Stepwise changes to a minibinder against a bacterial DUF7674 protein

The target is a bacterial DUF7674 domain-containing protein.

Target sequence: MYSYLGIVNDLLREFPEIIKNYEKEIAWIKDTFQSRETEGQTIYFDRCFCDYIGHLLVNECQDNIKIKKVFTFLENMAVSEDQEVKNLLQVTVLEYLRSWYLLQNKSEKFMLPETRKIFDCVKSYLPEPLQDAIPYFPT

Starting binder: MSKARREAYDYYLAEIIKIIEKLGEEGAEEDYELVLDVLDKLEGIDDAVVVAYAYRYIRSRLLRR

The predicted pose of the binder on its target:
Amino acid sequence: MYSYLGIVNDLLREFPEIIKNYEKEIAWIKDTFQSRETEGQTIYFDRCFCDYIGHLLVNECQDNIKIKKVFTFLENMAVSEDQEVKNLLQVTVLEYLRSWYLLQNKSEKFMLPETRKIFDCVKSYLPEPLQDAIPYFPT
Amino acid sequence: MSKARREAYDYYLAEIIKIIEKLGEEGAEEDYELVLDVLDKLEGIDDAVVVAYAYRYIRSRLLRR
């Protein structure tokens, strides 16, 4: 079962590759959030993980297995008994996917039931995507 | 406001401010106007949601260059 305090460790255990090229941001997180109650969950999810997800969706043909692994992880967040884990999923990943038509259109077919329920909630309060620009991806 | 939203709001707001200051210092008129146009179009939406939306758009457009 995922918890808010442990979710960054769970993320990095499943996707250790997402922190490549983010060493400065990670160092900043550690300096800024020295409290043991917060480890910069939103930065890991909104910067490292979202950039990874966006990259996979744009290049989906070769990475369907990885995309399905991502959405399995998101569904496990969506069913968490810890409401802050569900809030993290909503505020970071799902709002990111809602923000561009390209990402929304490519991601919806991979959404599992509980993730989709939260995504529908995001769609109810976010306006239409800002535009079709391709999100930034580090290479 | 959830814990995740508060953390994101503070971070995104700081980053947007840094971007605006840099664009102003550099005289990057077109990019500066793009940022202002985004903020204007999002007027009336909840402040935390506006900041998150604006940050994602601004980051995507400016960091691609």
């Amino acid at each position: 079962m995922y918890s808010y305090l442990g979710i960054v460790n769970d993320l990095l255990r499943e996707f250790p590759e997402i922190i490549k090229n983010y060493e400065k941001e990670i160092a900043w997180i550690k300096d800024t959030f020295q409290s043991r109650e917060t480890e910069g969950q939103t930065i890991y999810f909104d910067r490292c993980f979202c950039d990874y997800i966006g990259h996979l969706l744009v290049n989906e043909c070769q990475d369907n297995i990885k995309i399905k692994k991502v959405f399995t992880f998101l569904e496990n967040m969506a069913v968490s008994e810890d409401q802050e884990v569900k809030n993290l999923l909503q505020v970071t990943v799902l709002e990111y996917l809602r923000s561009w038509y390209l990402l929304q259109n490519k991601s919806e077919k991979f959404m599992l039931p509980e993730t989709r329920k939260i995504f529908d909630c995001v769609k109810s309060y976010l306006p239409e995507p800002l535009q079709d620009a391709i999100p930034y991806f580090p290479t | 406001m959830s814990k995740a939203r508060r953390e994101a709001y503070d971070y995104y707001l700081a980053e947007i401010i840094k971007i605006i200051e840099k664009l102003g210092e550099e005289g990057a008129e077109e990019d500066y106007e793009l940022v202002l146009d985004v903020l204007d179009k999002l007027e009336g939406i909840d402040d935390a949601v506006v900041v998150a939306y604006a940050y994602r758009y601004i980051r995507s457009r400016l960091l691609r260059r």

Every structure and binding outcome below is a computed prediction, not a measurement.

Step 1. The binder receives E7L/Y53F. Its E7, in helix 1, hydrogen-bonds to target Y4 and T38, while Y53, in helix 3, rests against target S99, L126, P127 and L130. Compared with the starting design, our parent sequence, binding is predicted to be far worse. No reliable pose emerges. Both swaps remove hydrogen-bonding groups, but their effects cannot be separated.

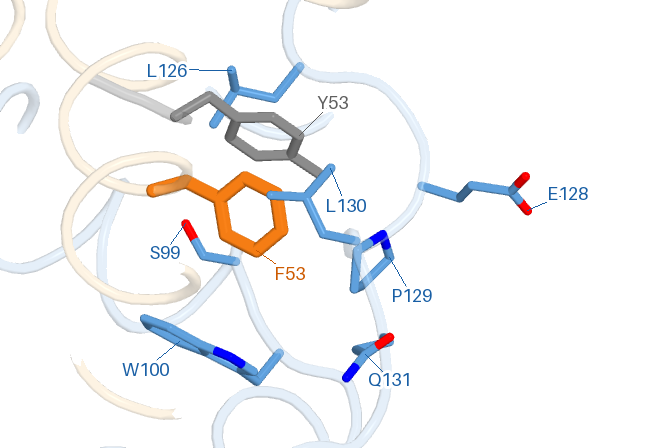
Y53F overlaid on the parent's pose near target S99, L126 and L130, with the old side chain gray, the new one orange and target residues blue. Dashes in these pictures mark polar contacts in a single prediction; the text follows the consensus of the predictions, so the two can differ.

Step 2. Y55D/Y57F changes two helix 3 tyrosines: Y55 hydrogen-bonds to target R47, and Y57 lies against target L130. The pair sharply reduces predicted binding, and the binder cannot be placed with confidence. Aspartate may be too short, or repelled by target D46, though Y57F could also contribute.

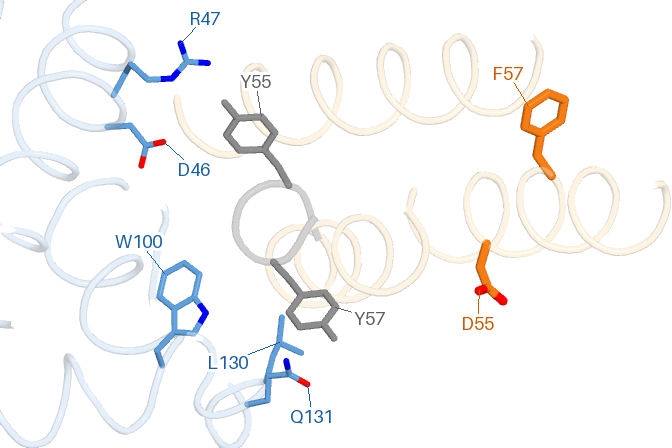
Y55D/Y57F overlaid on the parent's pose near target D46, R47 and L130.

Step 3. E15M replaces a helix 1 glutamate that has no steady contact with the target. This swap raises predicted affinity. M15 settles against target I29, so a flexible nonpolar chain probably suits this hydrophobic spot better than a charge. The variant becomes the parent sequence.

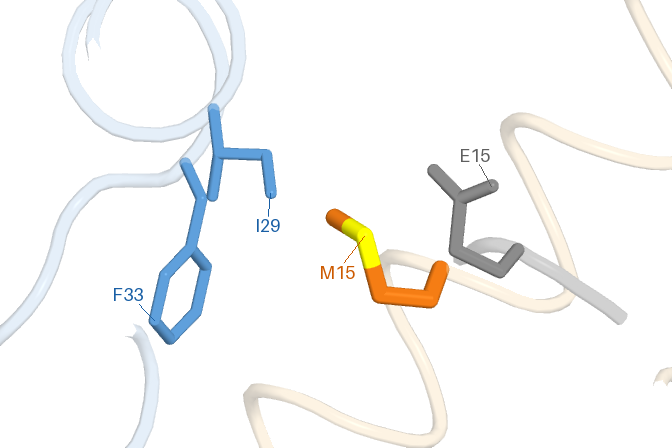
E15M beside target I29 and F33.

Step 4. Y57L removes a ring that touches target L130 and Q131. The binder's modelled hold is weaker. L57 makes no steady contact, suggesting that in this parent the shorter side chain falls short of the target. Y57 stays.

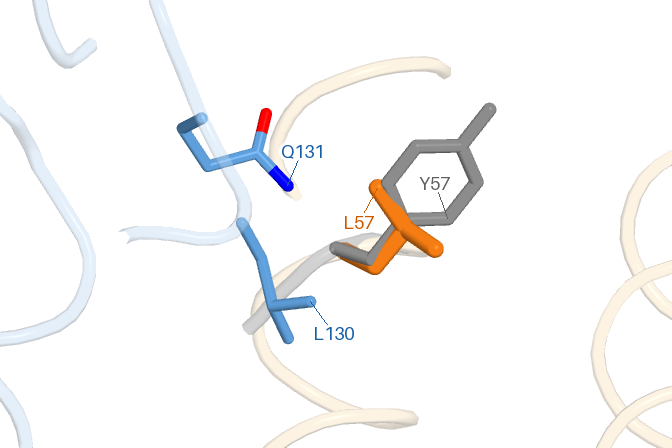
Y57L beside target L130 and Q131.

Step 5. R59A trims a helix 3 arginine lying near the likewise positive target R47. Against the parent sequence, predicted binding is worse. A59 has no steady partner, and binder Y53 loses touch with target L126. Relieving charge repulsion would ordinarily help, so the contacts do not readily explain this result.

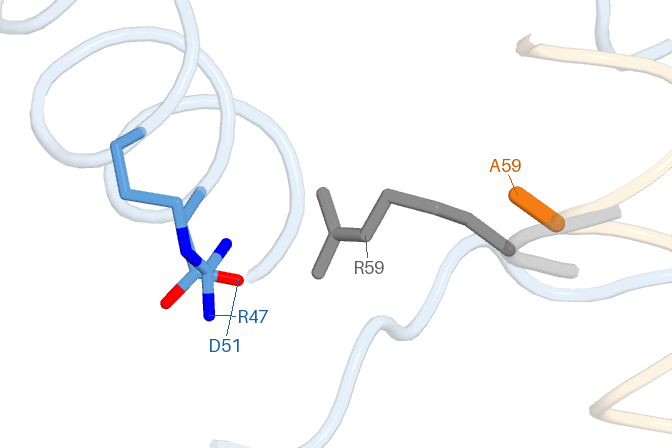
R59A beside target R47 and D51.

Step 6. Y12F/Y53F removes two hydroxyls. Y12, in helix 1, leans on target D46 and bonds to the backbone of target V91; Y53 touches target L126 and L130 and bonds to the backbone of target E128. The change reduces computed binding. Both rings still meet the target, but their hydrogen bonds are gone, and either loss might matter.

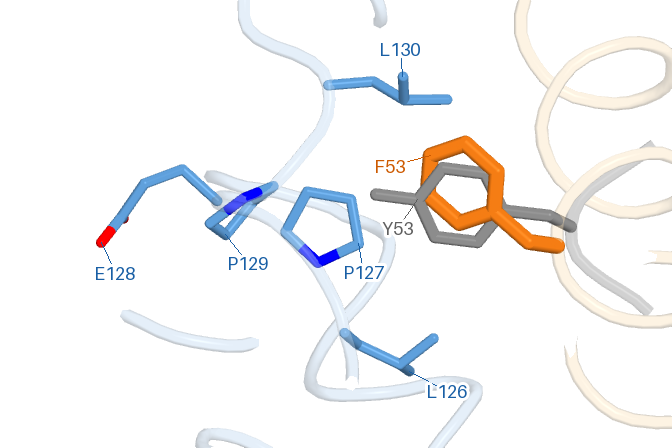
Y53F beside target L126, P127, E128 and L130.

Step 7. K18I/L63M alters K18, which sits in helix 1 against target W28, and L63, which meets target Y136 from the binder's tail. Together they lower predicted affinity. I18 touches target W28 and T32, and M63 keeps Y136. Binder D10 loses its salt bridge to target R36, a possible cost that cannot be assigned to either swap.

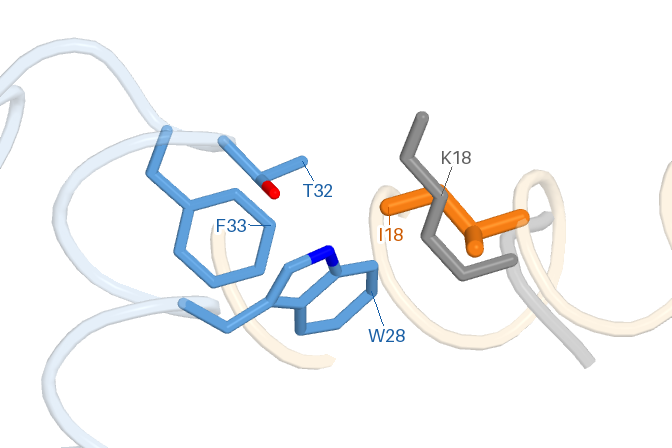
K18I beside target W28, T32 and F33.

Step 8. A4S adds a hydroxyl early in helix 1, where alanine nestles against target N87 and L88 and bonds through its backbone to target E84. The expected hold is weaker. S4 adds hydrogen bonding to E84 but loses L88, suggesting that the nonpolar fit is worth more here.

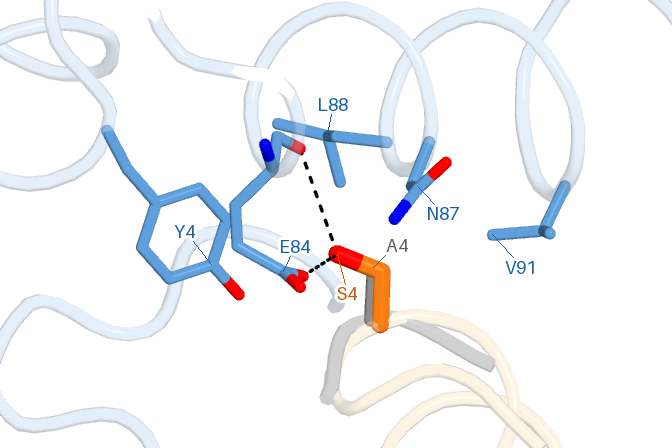
A4S beside target E84, N87 and L88.

Step 9. Y55H replaces a tyrosine that, in this parent, hydrogen-bonds to target D46. Binding is predicted to be far worse than the parent's, with no dependable pose. Histidine is shorter and may not reach the polar D46/R47 patch. Since the swap is made alone, it shows that position 55 is sensitive.

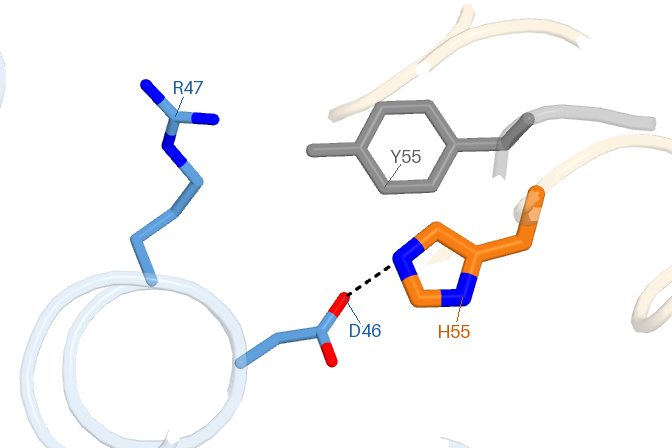
Y55H overlaid on the parent's pose near target D46 and R47.

Step 10. Y53F/Y57A changes both tyrosines that touch target L130. The effect is to reduce modelled binding. F53 lies against target S99, L126 and L130 without the bond to E128, while A57 only grazes L130. Lost reach at position 57 would agree with step 4, although the swaps are not separated.

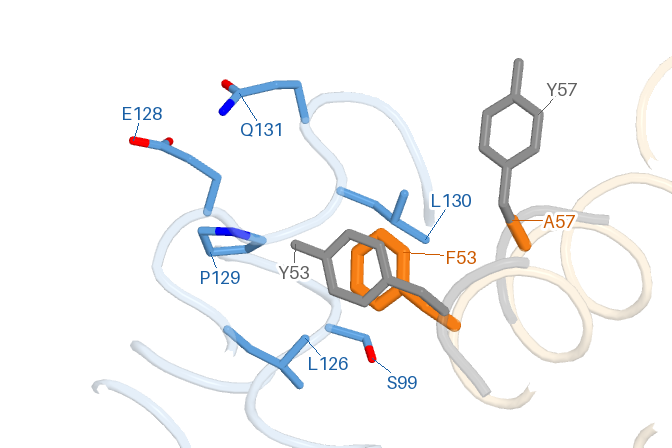
Y53F/Y57A beside target S99, L126, L130 and Q131.

Step 11. K3D/R5Q removes two positive charges from helix 1. K3 contacts target E84, while R5 forms a salt bridge with target E95 and touches target V91 and Y125. Predicted affinity drops steeply, and no trustworthy pose is found. Making the binder more negative beside these glutamates is a plausible cause.

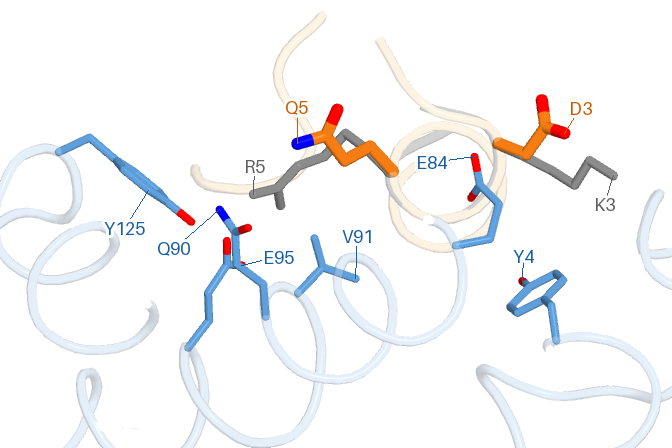
K3D/R5Q overlaid on the parent's pose near target E84, V91, E95 and Y125.

Step 12. V49S/Y57L changes helix 3, where V49 rests on target Y125 and L126, and Y57 on target L130 and Q131. The predicted hold is far stronger. S49 hydrogen-bonds to target E95, and L57 meets L130. Binder S2 gains hydrogen bonds to target E84 and N87, while R5 loses its salt bridge to E95. Because Y57L alone was unfavorable, the gain probably comes from serine's polar contact or from the swaps working together. Both enter the parent sequence.

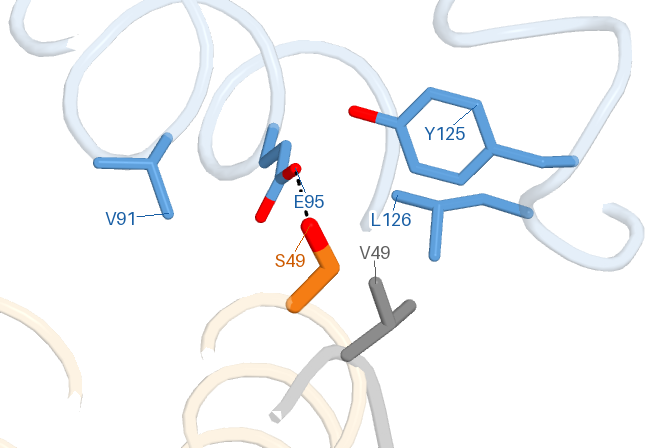
V49S beside target E95, Y125 and L126.

Step 13. A52M enlarges a helix 3 alanine that just brushes target E95. Against the new parent, computed binding is far worse. M52 presses on E95, and binder K18 loses target F33. The added bulk may crowd a charged residue that needs polar partners.

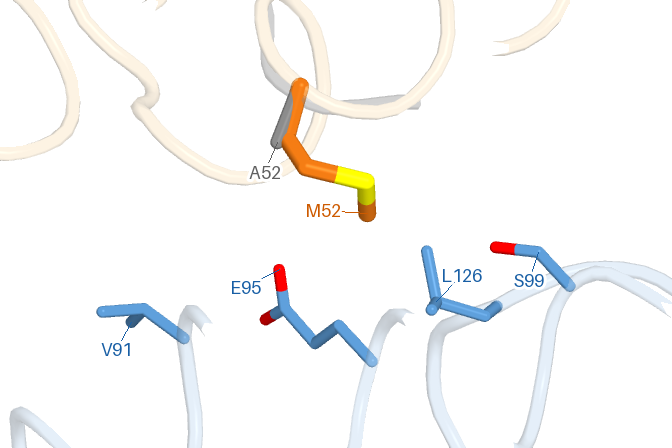
A52M beside target V91, E95, S99 and L126.

Step 14. K18R exchanges a lysine lying against target W28 and F33. It does essentially nothing to predicted binding. R18 keeps W28 but not F33, so either long, positive side chain seems to serve. The parent retains K18.

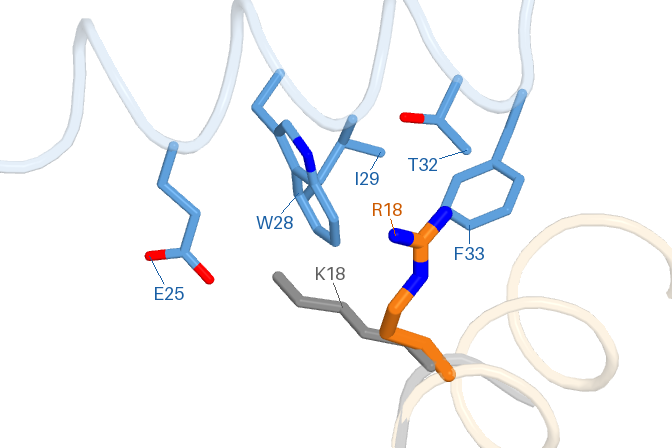
K18R beside target W28 and F33.

Step 15. Y11N shrinks a helix 1 tyrosine that covers target T42, I43 and D46 and hydrogen-bonds to D46. This greatly lowers predicted affinity. N11 touches target F33 and I43 and bonds to T42, but no longer reaches D46. A small amide probably cannot replace the ring's broad surface and distant hydroxyl.

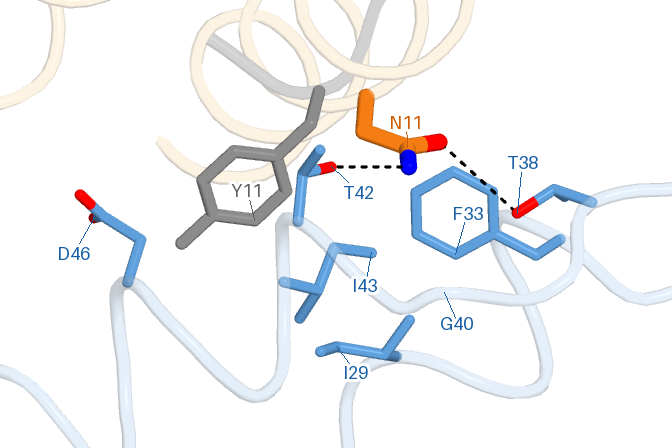
Y11N beside target F33, T42, I43 and D46.

Step 16. Y53T removes a ring that now contacts only target P127. The modelled hold is about the same. T53 merely skims target L126, suggesting that this ring contributes little in the present parent. Y53 is kept.

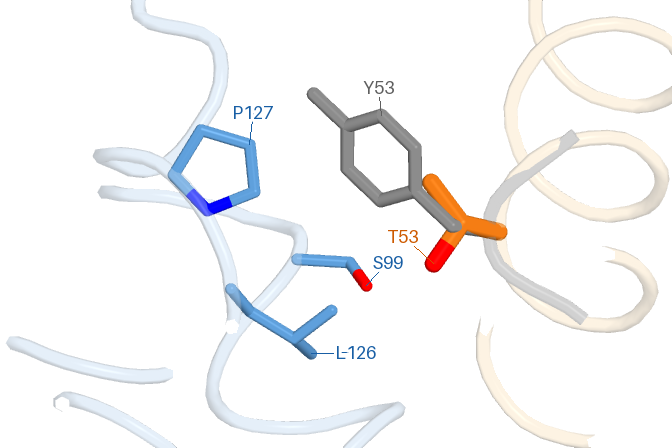
Y53T beside target S99, L126 and P127.

Step 17. A48I/L63I changes A48, in helix 3 and scarcely touching target V91, and L63, against target Y136. Predicted binding is far worse than the parent's. I48 contacts V91 and I63 keeps Y136, but binder A8 loses V91. Crowding by I48 is plausible, though neither swap is tested alone.

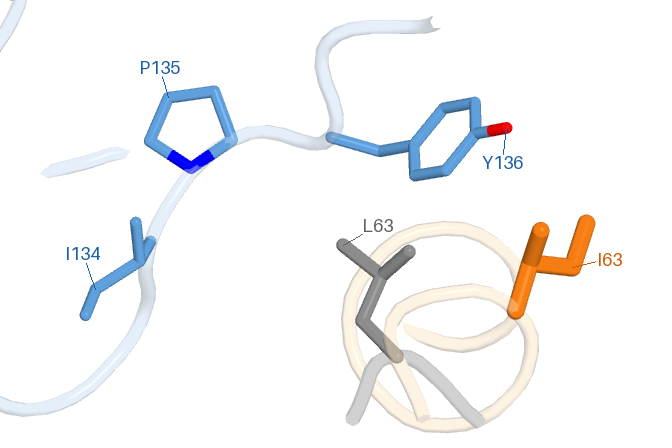
L63I beside target I134, P135 and Y136.

Step 18. S60L replaces a serine late in helix 3 that lightly touches target W100, L130 and A133. It leaves expected binding essentially unchanged. L60 fits against W100 and A133, but binder R56 loses its bond to the backbone of target V91, perhaps cancelling the benefit. S60 stays.

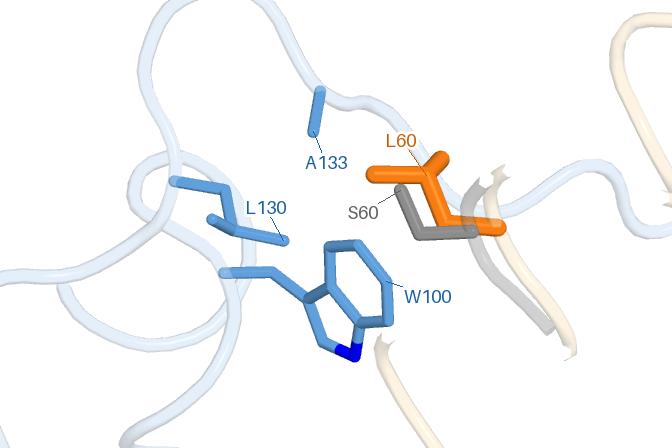
S60L beside target W100, L130 and A133.

Step 19. A8G/Y53F changes A8, in helix 1 against target V91, and Y53, against target P127. The pair sharply lowers predicted affinity. G8 only grazes target T42, and F53 only grazes target S99. Since position 53 tolerated threonine, glycine is the likelier cause: it removes a packing methyl group and tends to loosen helices.

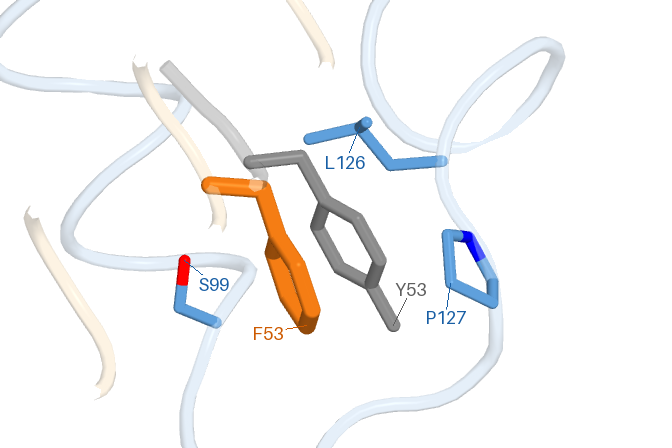
Y53F beside target S99, L126 and P127.

The best design overall comes from step 12. It carries E15M/V49S/Y57L, has a confidently modelled interface, and is predicted to bind far better than the starting design.

Final binder: MSKARREAYDYYLAMIIKIIEKLGEEGAEEDYELVLDVLDKLEGIDDASVVAYAYRLIRSRLLRR

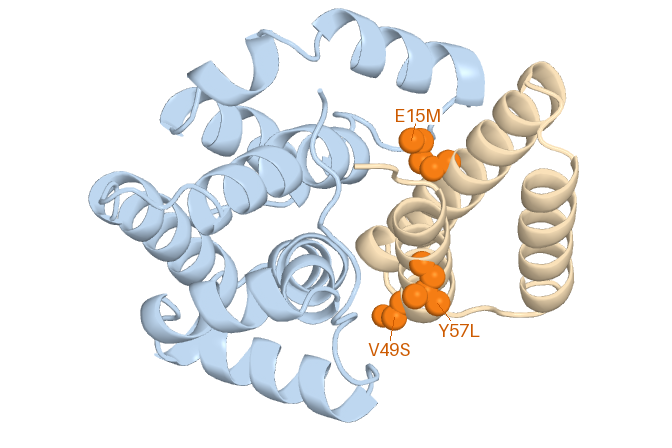
The final complex, with the target pale blue, the binder pale orange and the side chains that differ from the start as orange spheres.

For this target, the predictions favor a binder that engages through helices 1 and 3. Helix 1 does best with small nonpolar A4 against target L88, probably A8 against target V91, a large Y11 over target T42, I43 and D46, and hydrophobic M15 on target I29. Position 18 accepts lysine or arginine beside target W28.

In helix 3, the predictions favor polar partners for target E95: the small S49, tested only together with L57, and the positive R56, which was never varied. A52 should stay small, and probably A48 too. Y55 and R59 are worth keeping, although their contacts do not fully explain why. Positions 53 and 60 appear more forgiving.

The changes to avoid are added bulk beside target E95, shortening Y11 or Y55, and probably removing positive charge from the start of helix 1. A new contact is not enough by itself: several swaps gain one and still lower predicted binding.